A binder at this site on the starvation-inducible DNA-binding protein from Kribbella faced a mixed helical surface. Leucines, valines and a tryptophan lay among charged and amide side chains, so covering the nonpolar groups risked taking water away from their polar neighbours.

Target sequence: MERQAVGQELGPLLIELVDLALTAKQAHWNVSGMWFRQLHAQLDELADDVRLWSDDVAERLTTVGVAADARVETVAARTPFASFPSGSVDSTKVAPLIVERLSKVVENNQTRIEKLGAVDLVSQDLVLGITGGLQKHEWMFAAEQPGQQP

Starting binder, a 92-residue miniprotein: MSEEAAELFEANEALSRLIKGATRAAERAAAGHHLSEEEEEEARRTYREMRKLLKELGVEGVDDMSDEELAQAAREARYKILKRLQELRKAQ

Predicted structure:
């Protein structure tokens, strides 16, 4: 049954998106410094998009008969991301930390897209869309990094 | 953002909308439901625009593809766009 294959690909993606949504809000609340205005807005936009994408992923899982599991303890145990810094974080540090996370999900999604193409084209289309959106955010945040500007 | 990357993001968004339209058309056809004239026209428009965009992206053999082959080519084109965007990002 293709249900298990979809769960194996979308389950970890759900974890990554839930972590990223929380991290984006954490950074949004606590970013300071030179690029504050731009990053404050960009982080909230990222959080909003990722929250909606996580819901889409969770709903696809349940539609194919796989329970979605993004309880805080599950996310903490399974996230591939290192902890985001506590407290106030300078904008020059926030952007690279966000880009690193976005890049990781995009890389992981390349394999997910390939595998889903063999088992569930609807899930593949969903991950293709999420990946494109994540890459757009990645490019926007990379433009805010010191030394990345032309 | 480079001009190439901007064009690729635009193409990716356009393909997203067209793939969704093709999926709806395929689901309606598979369900055996009687299609309205509006639904039939929507499907024809979706595949016509998909052919146009795939040709602009350099995909070969588009005019010889069935609707199902066209939708799959669009998914493959989209994946290639995302990989190209990743390459452009790494080249920074």
């Amino acid at each position: 049954m293709e249900r298990q294959a979809v769960g194996q690909e979308l389950g970890p993606l759900l974890i990554e998106l839930v972590d990223l949504a929380l991290t984006a809000k954490q950074a949004h609340w606590n970013v300071s410094g030179m690029w504050f205005r731009q990053l404050h807005a960009q982080l909230d936009e990222l959080a909003d998009d990722v929250r909606l994408w996580s819901d889409d992923v969770a709903e696809r899982l349940t539609t194919v008969g796989v329970a979605a599991d993004a309880r805080v303890e599950t996310v903490a145990a399974r996230t591939p991301f290192a902890s985001f810094p506590s407290g106030s974080v300078d904008s020059t540090k926030v952007a690279p930390l966000i880009v690193e996370r976005l890049s990781k999900v995009v890389e992981n999604n390349q394999t997910r897209i390939e595998k889903l193409g063999a088992v569930d084209l609807v899930s593949q289309d969903l991950v293709l869309g999420i990946t494109g959106g994540l890459q757009k955010h990645e490019w926007m945040f990379a433009a805010e990094q010191p030394g990345q500007q032309p | 953002m480079s001009e190439e990357a901007a064009e690729l993001f635009e193409a990716n968004e356009a393909l997203s909308r067209l793939i969704k339209g093709a999926t709806r058309a395929a689901e309606r056809a598979a369900a055996g439901h009687h299609l309205s004239e509006e639904e039939e026209e929507e499907a024809r428009r979706t595949y016509r625009e998909m052919r146009k965009l795939l040709k602009e992206l350099g995909v070969e053999g588009v005019d010889d593809m069935s609707d199902e082959e066209l939708a799959q080519a669009a998914r493959e084109a989209r994946y290639k766009i995302l990989k190209r965007l990743q390459e452009l990002r790494k080249a920074q």

All structures here were predictions, and changes in binding were computed from them, never measured. Each variant was compared with the parent sequence, the best design up to that point.

## Variant 1: Ala5Asp

In the binder's first helix, Ala5 rested against target Trp139. Ala5Asp was predicted to be severely damaging. Aspartate still met the ring, probably a costly place for a charge, and binder Tyr79 lost its contacts with target Gln110.

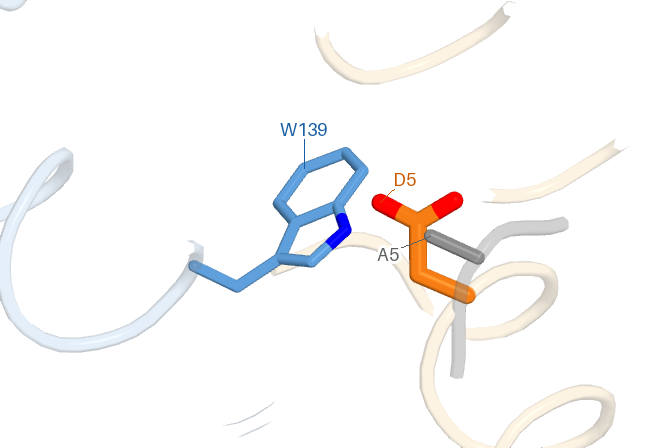
Ala5Asp beside target Trp139, with the old side chain gray, the new one orange and target residues blue. Dashes in these pictures mark polar contacts in a single prediction; a bond that most other predictions lack is treated as absent in the text.

## Variant 2: Tyr79Ile

Binder Tyr79, in helix 3, lay against target Gln110, Ile113 and Glu114, hydrogen bonding to Glu114 and the Gln110 backbone. Tyr79Ile was predicted to be advantageous and became the parent sequence. Only the Ile113 contact survived, suggesting that a compact nonpolar fit mattered more than hydrogen bonds that water could also supply.

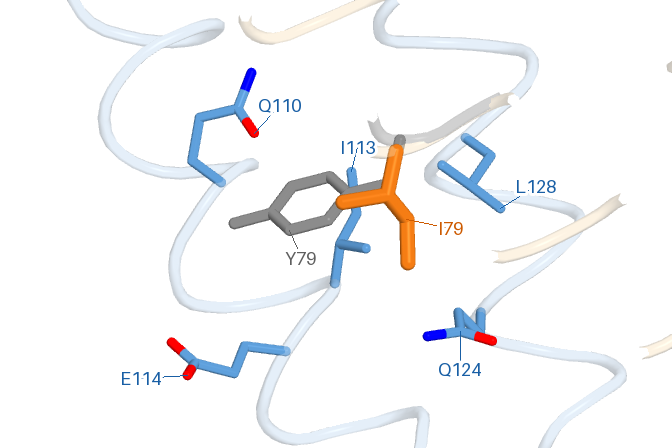
Tyr79Ile with target Gln110, Ile113, Glu114 and Leu128.

## Variant 3: Gln72Asp, Leu85Pro, Arg89Lys, Gln92Asn

Binder Gln72 grazed target Leu121, and Leu85 brushed Gln135 and Trp139. Arg89 and Gln92 both met Trp139, with Arg89 also salt-bridging Glu138. Together the replacements were predicted to be highly damaging. None kept a stable target contact, and binder Arg75 and Leu88 lost interactions too. Proline may have disrupted helix 3, though its effect was not isolated.

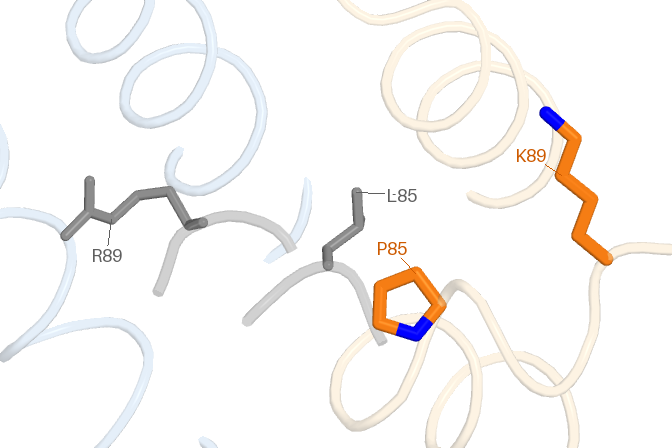
Arg89Lys and Leu85Pro, with the old binder laid onto the new pose and no target residue close enough to draw.

## Variant 4: Ala5Gly, Ile79Met, Arg89Lys

Binder Ala5 and Arg89 touched target Trp139, while Ile79 touched Ile113. This combination was predicted to be damaging. Methionine reached both Ile113 and Leu128, and lysine preserved the Glu138 salt bridge, but positions 5, 89 and 92 all left Trp139. Uncovering that ring plausibly outweighed the gains.

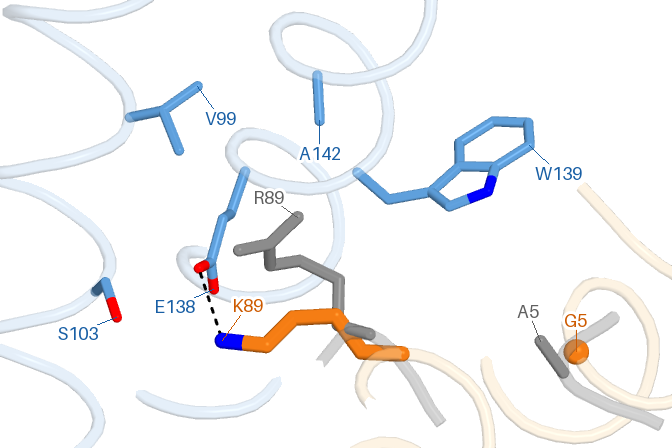
Arg89Lys and Ala5Gly with target Glu138, Trp139 and Ala142.

## Variant 5: Arg75Lys, Leu85Arg, Gln86Arg

Binder Arg75 lay on target Leu121 and formed a salt bridge with Asp125; Leu85 and Gln86 made only glancing contacts. The prediction for this set was severe damage. Arg85 hydrogen bonded to target Gly132 and Gln135, but Lys75 lost the bridge and binder Leu82 left Leu128. The new polar contacts apparently could not compensate.

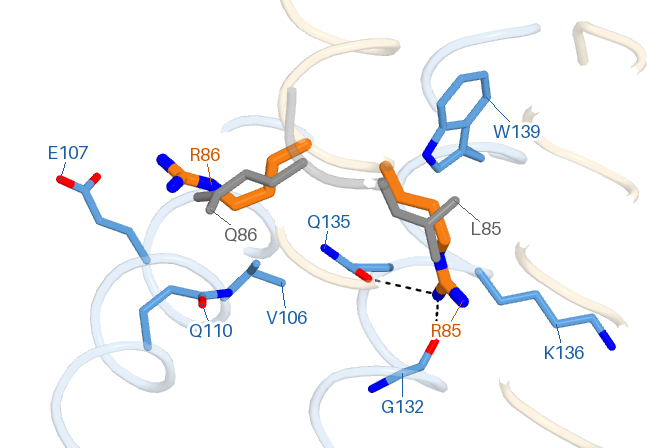
Gln86Arg and Leu85Arg with target Gln110, Gly132, Gln135 and Trp139.

## Variant 6: Asn12Gln, Ser16Thr, Gln86Arg

Binder Asn12 skimmed target Gly132, Ser16 had no lasting partner, and Gln86 lay loosely near Gln110. Predicted to be advantageous, the three replacements were carried forward. Gln12 hydrogen bonded to the target's Leu128 backbone, Thr16 grazed Gly129, and Arg86 settled against Gln110. Binder Ile19 and Arg78 also engaged Asp125. The slightly larger side chains may jointly have closed gaps.

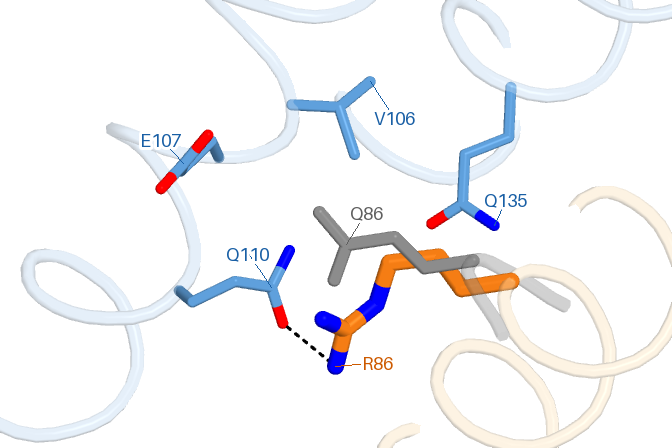
Gln86Arg with target Val106, Glu107, Gln110 and Gln135.

## Variant 7: Leu85Asn, Arg86His, Leu88His

Binder Leu85 brushed target Trp139, Leu88 leaned on it, and Arg86 met Gln110. These replacements were predicted to be strongly damaging. His86 gained a hydrogen bond to target Glu107, yet positions 85, 88 and 89 all lost Trp139, again suggesting that the ring needed cover.

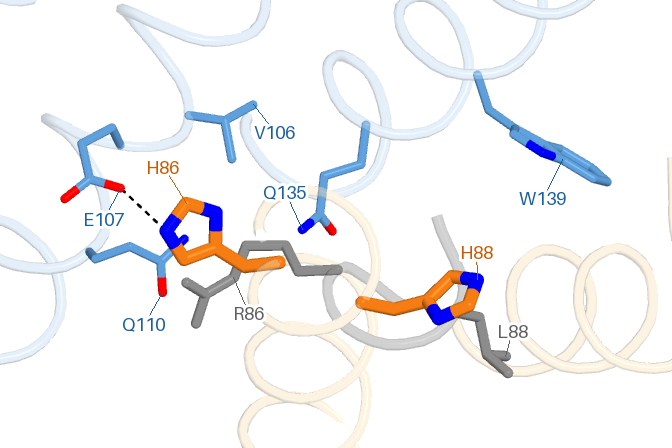
Arg86His and Leu88His with target Glu107, Gln110 and Trp139.

## Variant 8: Arg89Tyr

Binder Arg89 lay across target Trp139 and paired with Glu138. Arg89Tyr was predicted to be tolerated, with no clear gain, and was not retained. Tyrosine covered both residues plus Ala142, while binder Arg86 took over the Glu138 salt bridge, which may explain the even exchange.

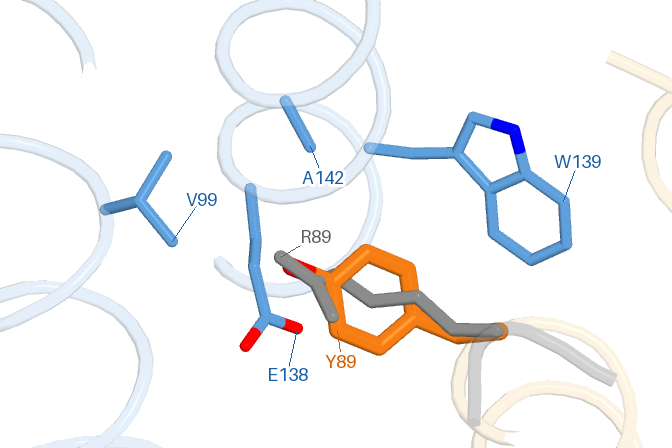
Arg89Tyr with target Glu138, Trp139 and Ala142.

## Variant 9: Thr23Ser

Binder Thr23 only skirted target Val122 and Asp125. Predicted binding was essentially unchanged by Thr23Ser, so the parent sequence stood. Serine still grazed Asp125, and the missing methyl group had probably contributed little.

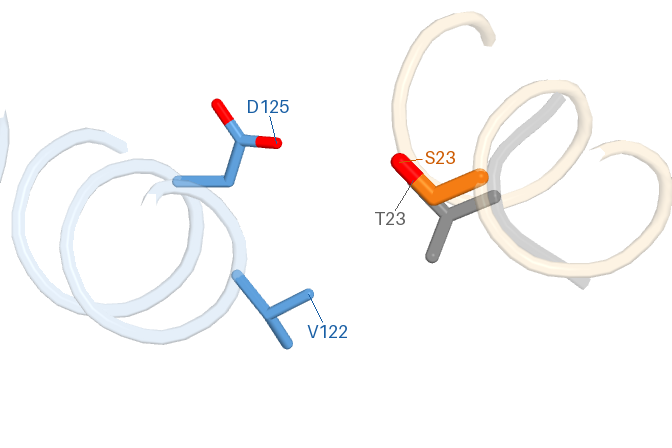
Thr23Ser with target Val122 and Asp125.

## Variant 10: Phe9Gln

Binder Phe9, in helix 1, nestled against target Gln135, Lys136 and Trp139. Phe9Gln was predicted to be very damaging. Glutamine kept only a faint contact with Lys136, and binder Ala5 slipped off Trp139. The broad aromatic face had probably anchored this end of the helix.

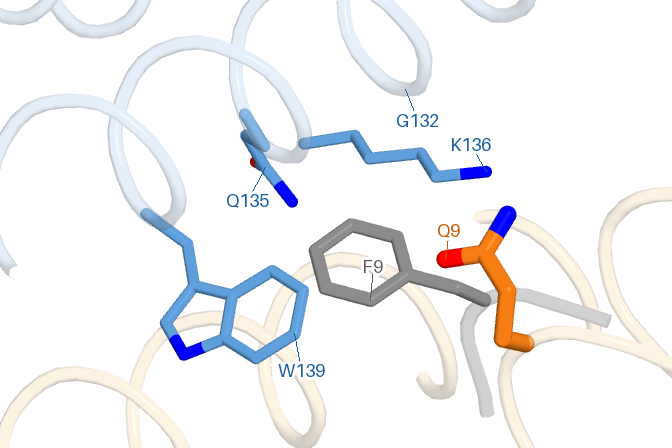
Phe9Gln with target Gln135, Lys136 and Trp139.

## Variant 11: Arg51Ile

Binder Arg51, in helix 2, had no persistent target contact. Arg51Ile was predicted to be neutral and was not adopted. Isoleucine found no partner either, as expected away from the interface.

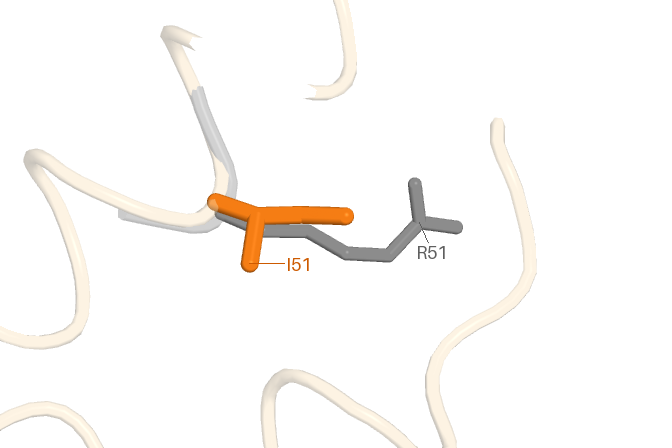
Arg51Ile, with no target residue near enough to draw.

## Variant 12: Glu13Ala, Gln72Met, Leu85Phe

Binder Glu13 formed a salt bridge with target Lys136, while Gln72 and Leu85 touched the target lightly. Heavy damage was predicted for the trio. Phe85 pressed against Gln135 and Met72 merely grazed Leu121, while the bridge and binder Gln12's hydrogen bond disappeared. Those polar losses were a plausible cause.

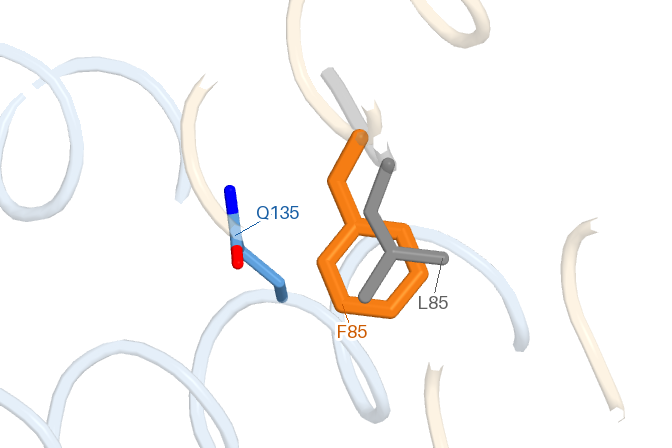
Leu85Phe with target Gln135.

## Variant 13: Thr23Ser, His33Glu, Arg78Met, Arg89Tyr

Binder Thr23 skirted target Asp125, and His33 sat in a loop without target contacts. Arg78 bonded to Asp125 and lay on Leu128; Arg89 met Glu138 and Trp139. The group was predicted to be advantageous and became the parent sequence.

Met78 stayed on Leu128, Ser23 hydrogen bonded to Asp125, Tyr89 added Ala142, and Glu33 remained unengaged. Helix 1 also gained contacts, including a salt bridge from binder Glu27 to target Arg60. Since Thr23Ser and Arg89Tyr had each been neutral alone, the benefit probably involved the other replacements or the combination.

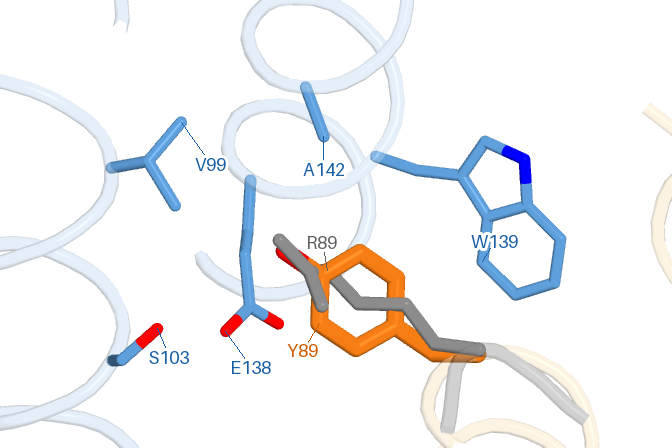
Arg89Tyr with target Val99, Glu138, Trp139 and Ala142.

## Variant 14: Gln12Ser, Ile19Tyr, Glu27Gln, Leu85Val

Binder Gln12 rested on target Gly132, Ile19 on Asp125, and Leu85 loosely on Trp139, while Glu27 paired with Arg60. This variant was predicted to be damaging. Tyr19 kept its partner and Val85 met Trp139, but Ser12 hardly reached Gly132, and Gln27 offered Arg60 only a hydrogen bond. Binder Ile79 also left Ile113, so several losses may have added up.

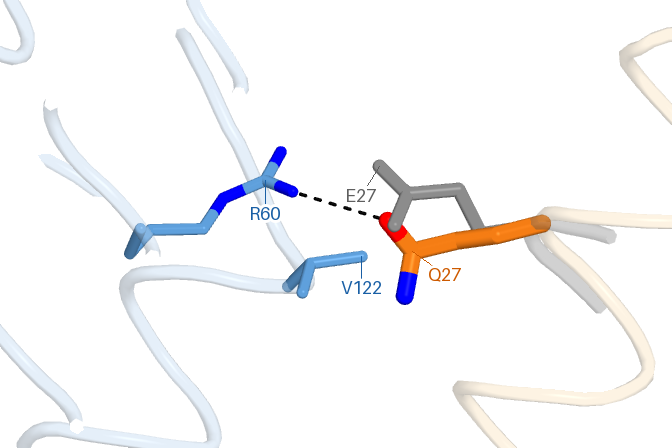
Glu27Gln with target Arg60 and Val122.

## Variant 15: Gln12Asp, Thr16Ser, Asp63Glu, Tyr89Arg

Binder Gln12 and Thr16 covered target Gly132 and Gly129, loop residue Asp63 had no partner, and Tyr89 spanned Glu138, Trp139 and Ala142. The replacements were predicted to be tolerated, leaving the parent sequence in place. Both glycine contacts loosened, but Arg89 reclaimed the Glu138 bridge and binder Arg86 hydrogen bonded to Gln110, perhaps balancing the losses.

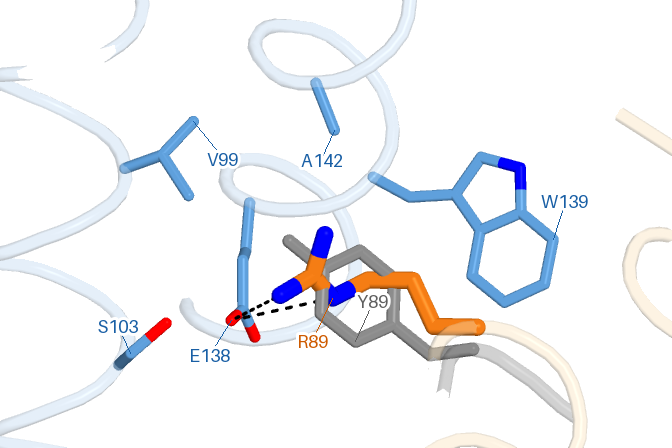
Tyr89Arg with target Glu138, Trp139 and Ala142.

## What the predictions favored

Variant 13 was the best overall, predicted to bind far better than the starting design. It carried Asn12Gln, Ser16Thr, Thr23Ser, His33Glu, Arg78Met, Tyr79Ile, Gln86Arg and Arg89Tyr.

Final sequence: MSEEAAELFEAQEALTRLIKGASRAAERAAAGEHLSEEEEEEARRTYREMRKLLKELGVEGVDDMSDEELAQAAREAMIKILKRLRELYKAQ

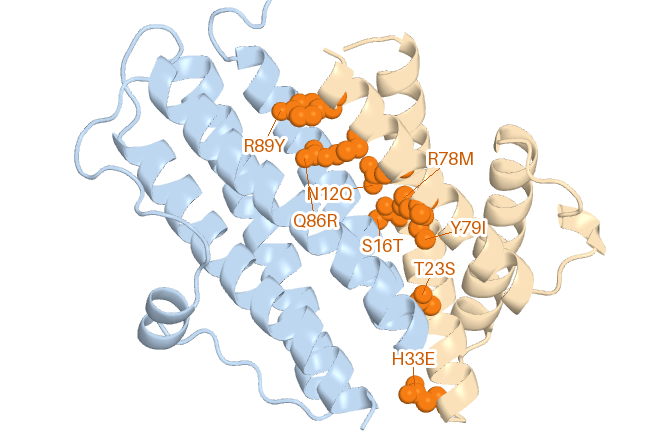
The final complex, with the target pale blue, the binder pale orange and side chains that differ from the start as orange spheres.

The predictions favored nonpolar cover in two places. Target Trp139 was surrounded by binder Ala5, Phe9, Leu88 and a large side chain at 89, either tyrosine or arginine. Target Ile113 and Leu128 were covered by the aliphatic group of Met78, Ile79 and Leu82.

Around these patches, the best design paired complementary charges: binder Glu13 with target Lys136, Glu27 with Arg60, Arg75 with Asp125, and Arg86 with Glu138, although none was tested alone. The clearest things to avoid were a negative charge at binder position 5 and a polar substitute for Phe9. Changes at Leu85 also warranted caution, though they always came with other replacements. Extra hydrogen bonds did not rescue variants that gave up nonpolar cover.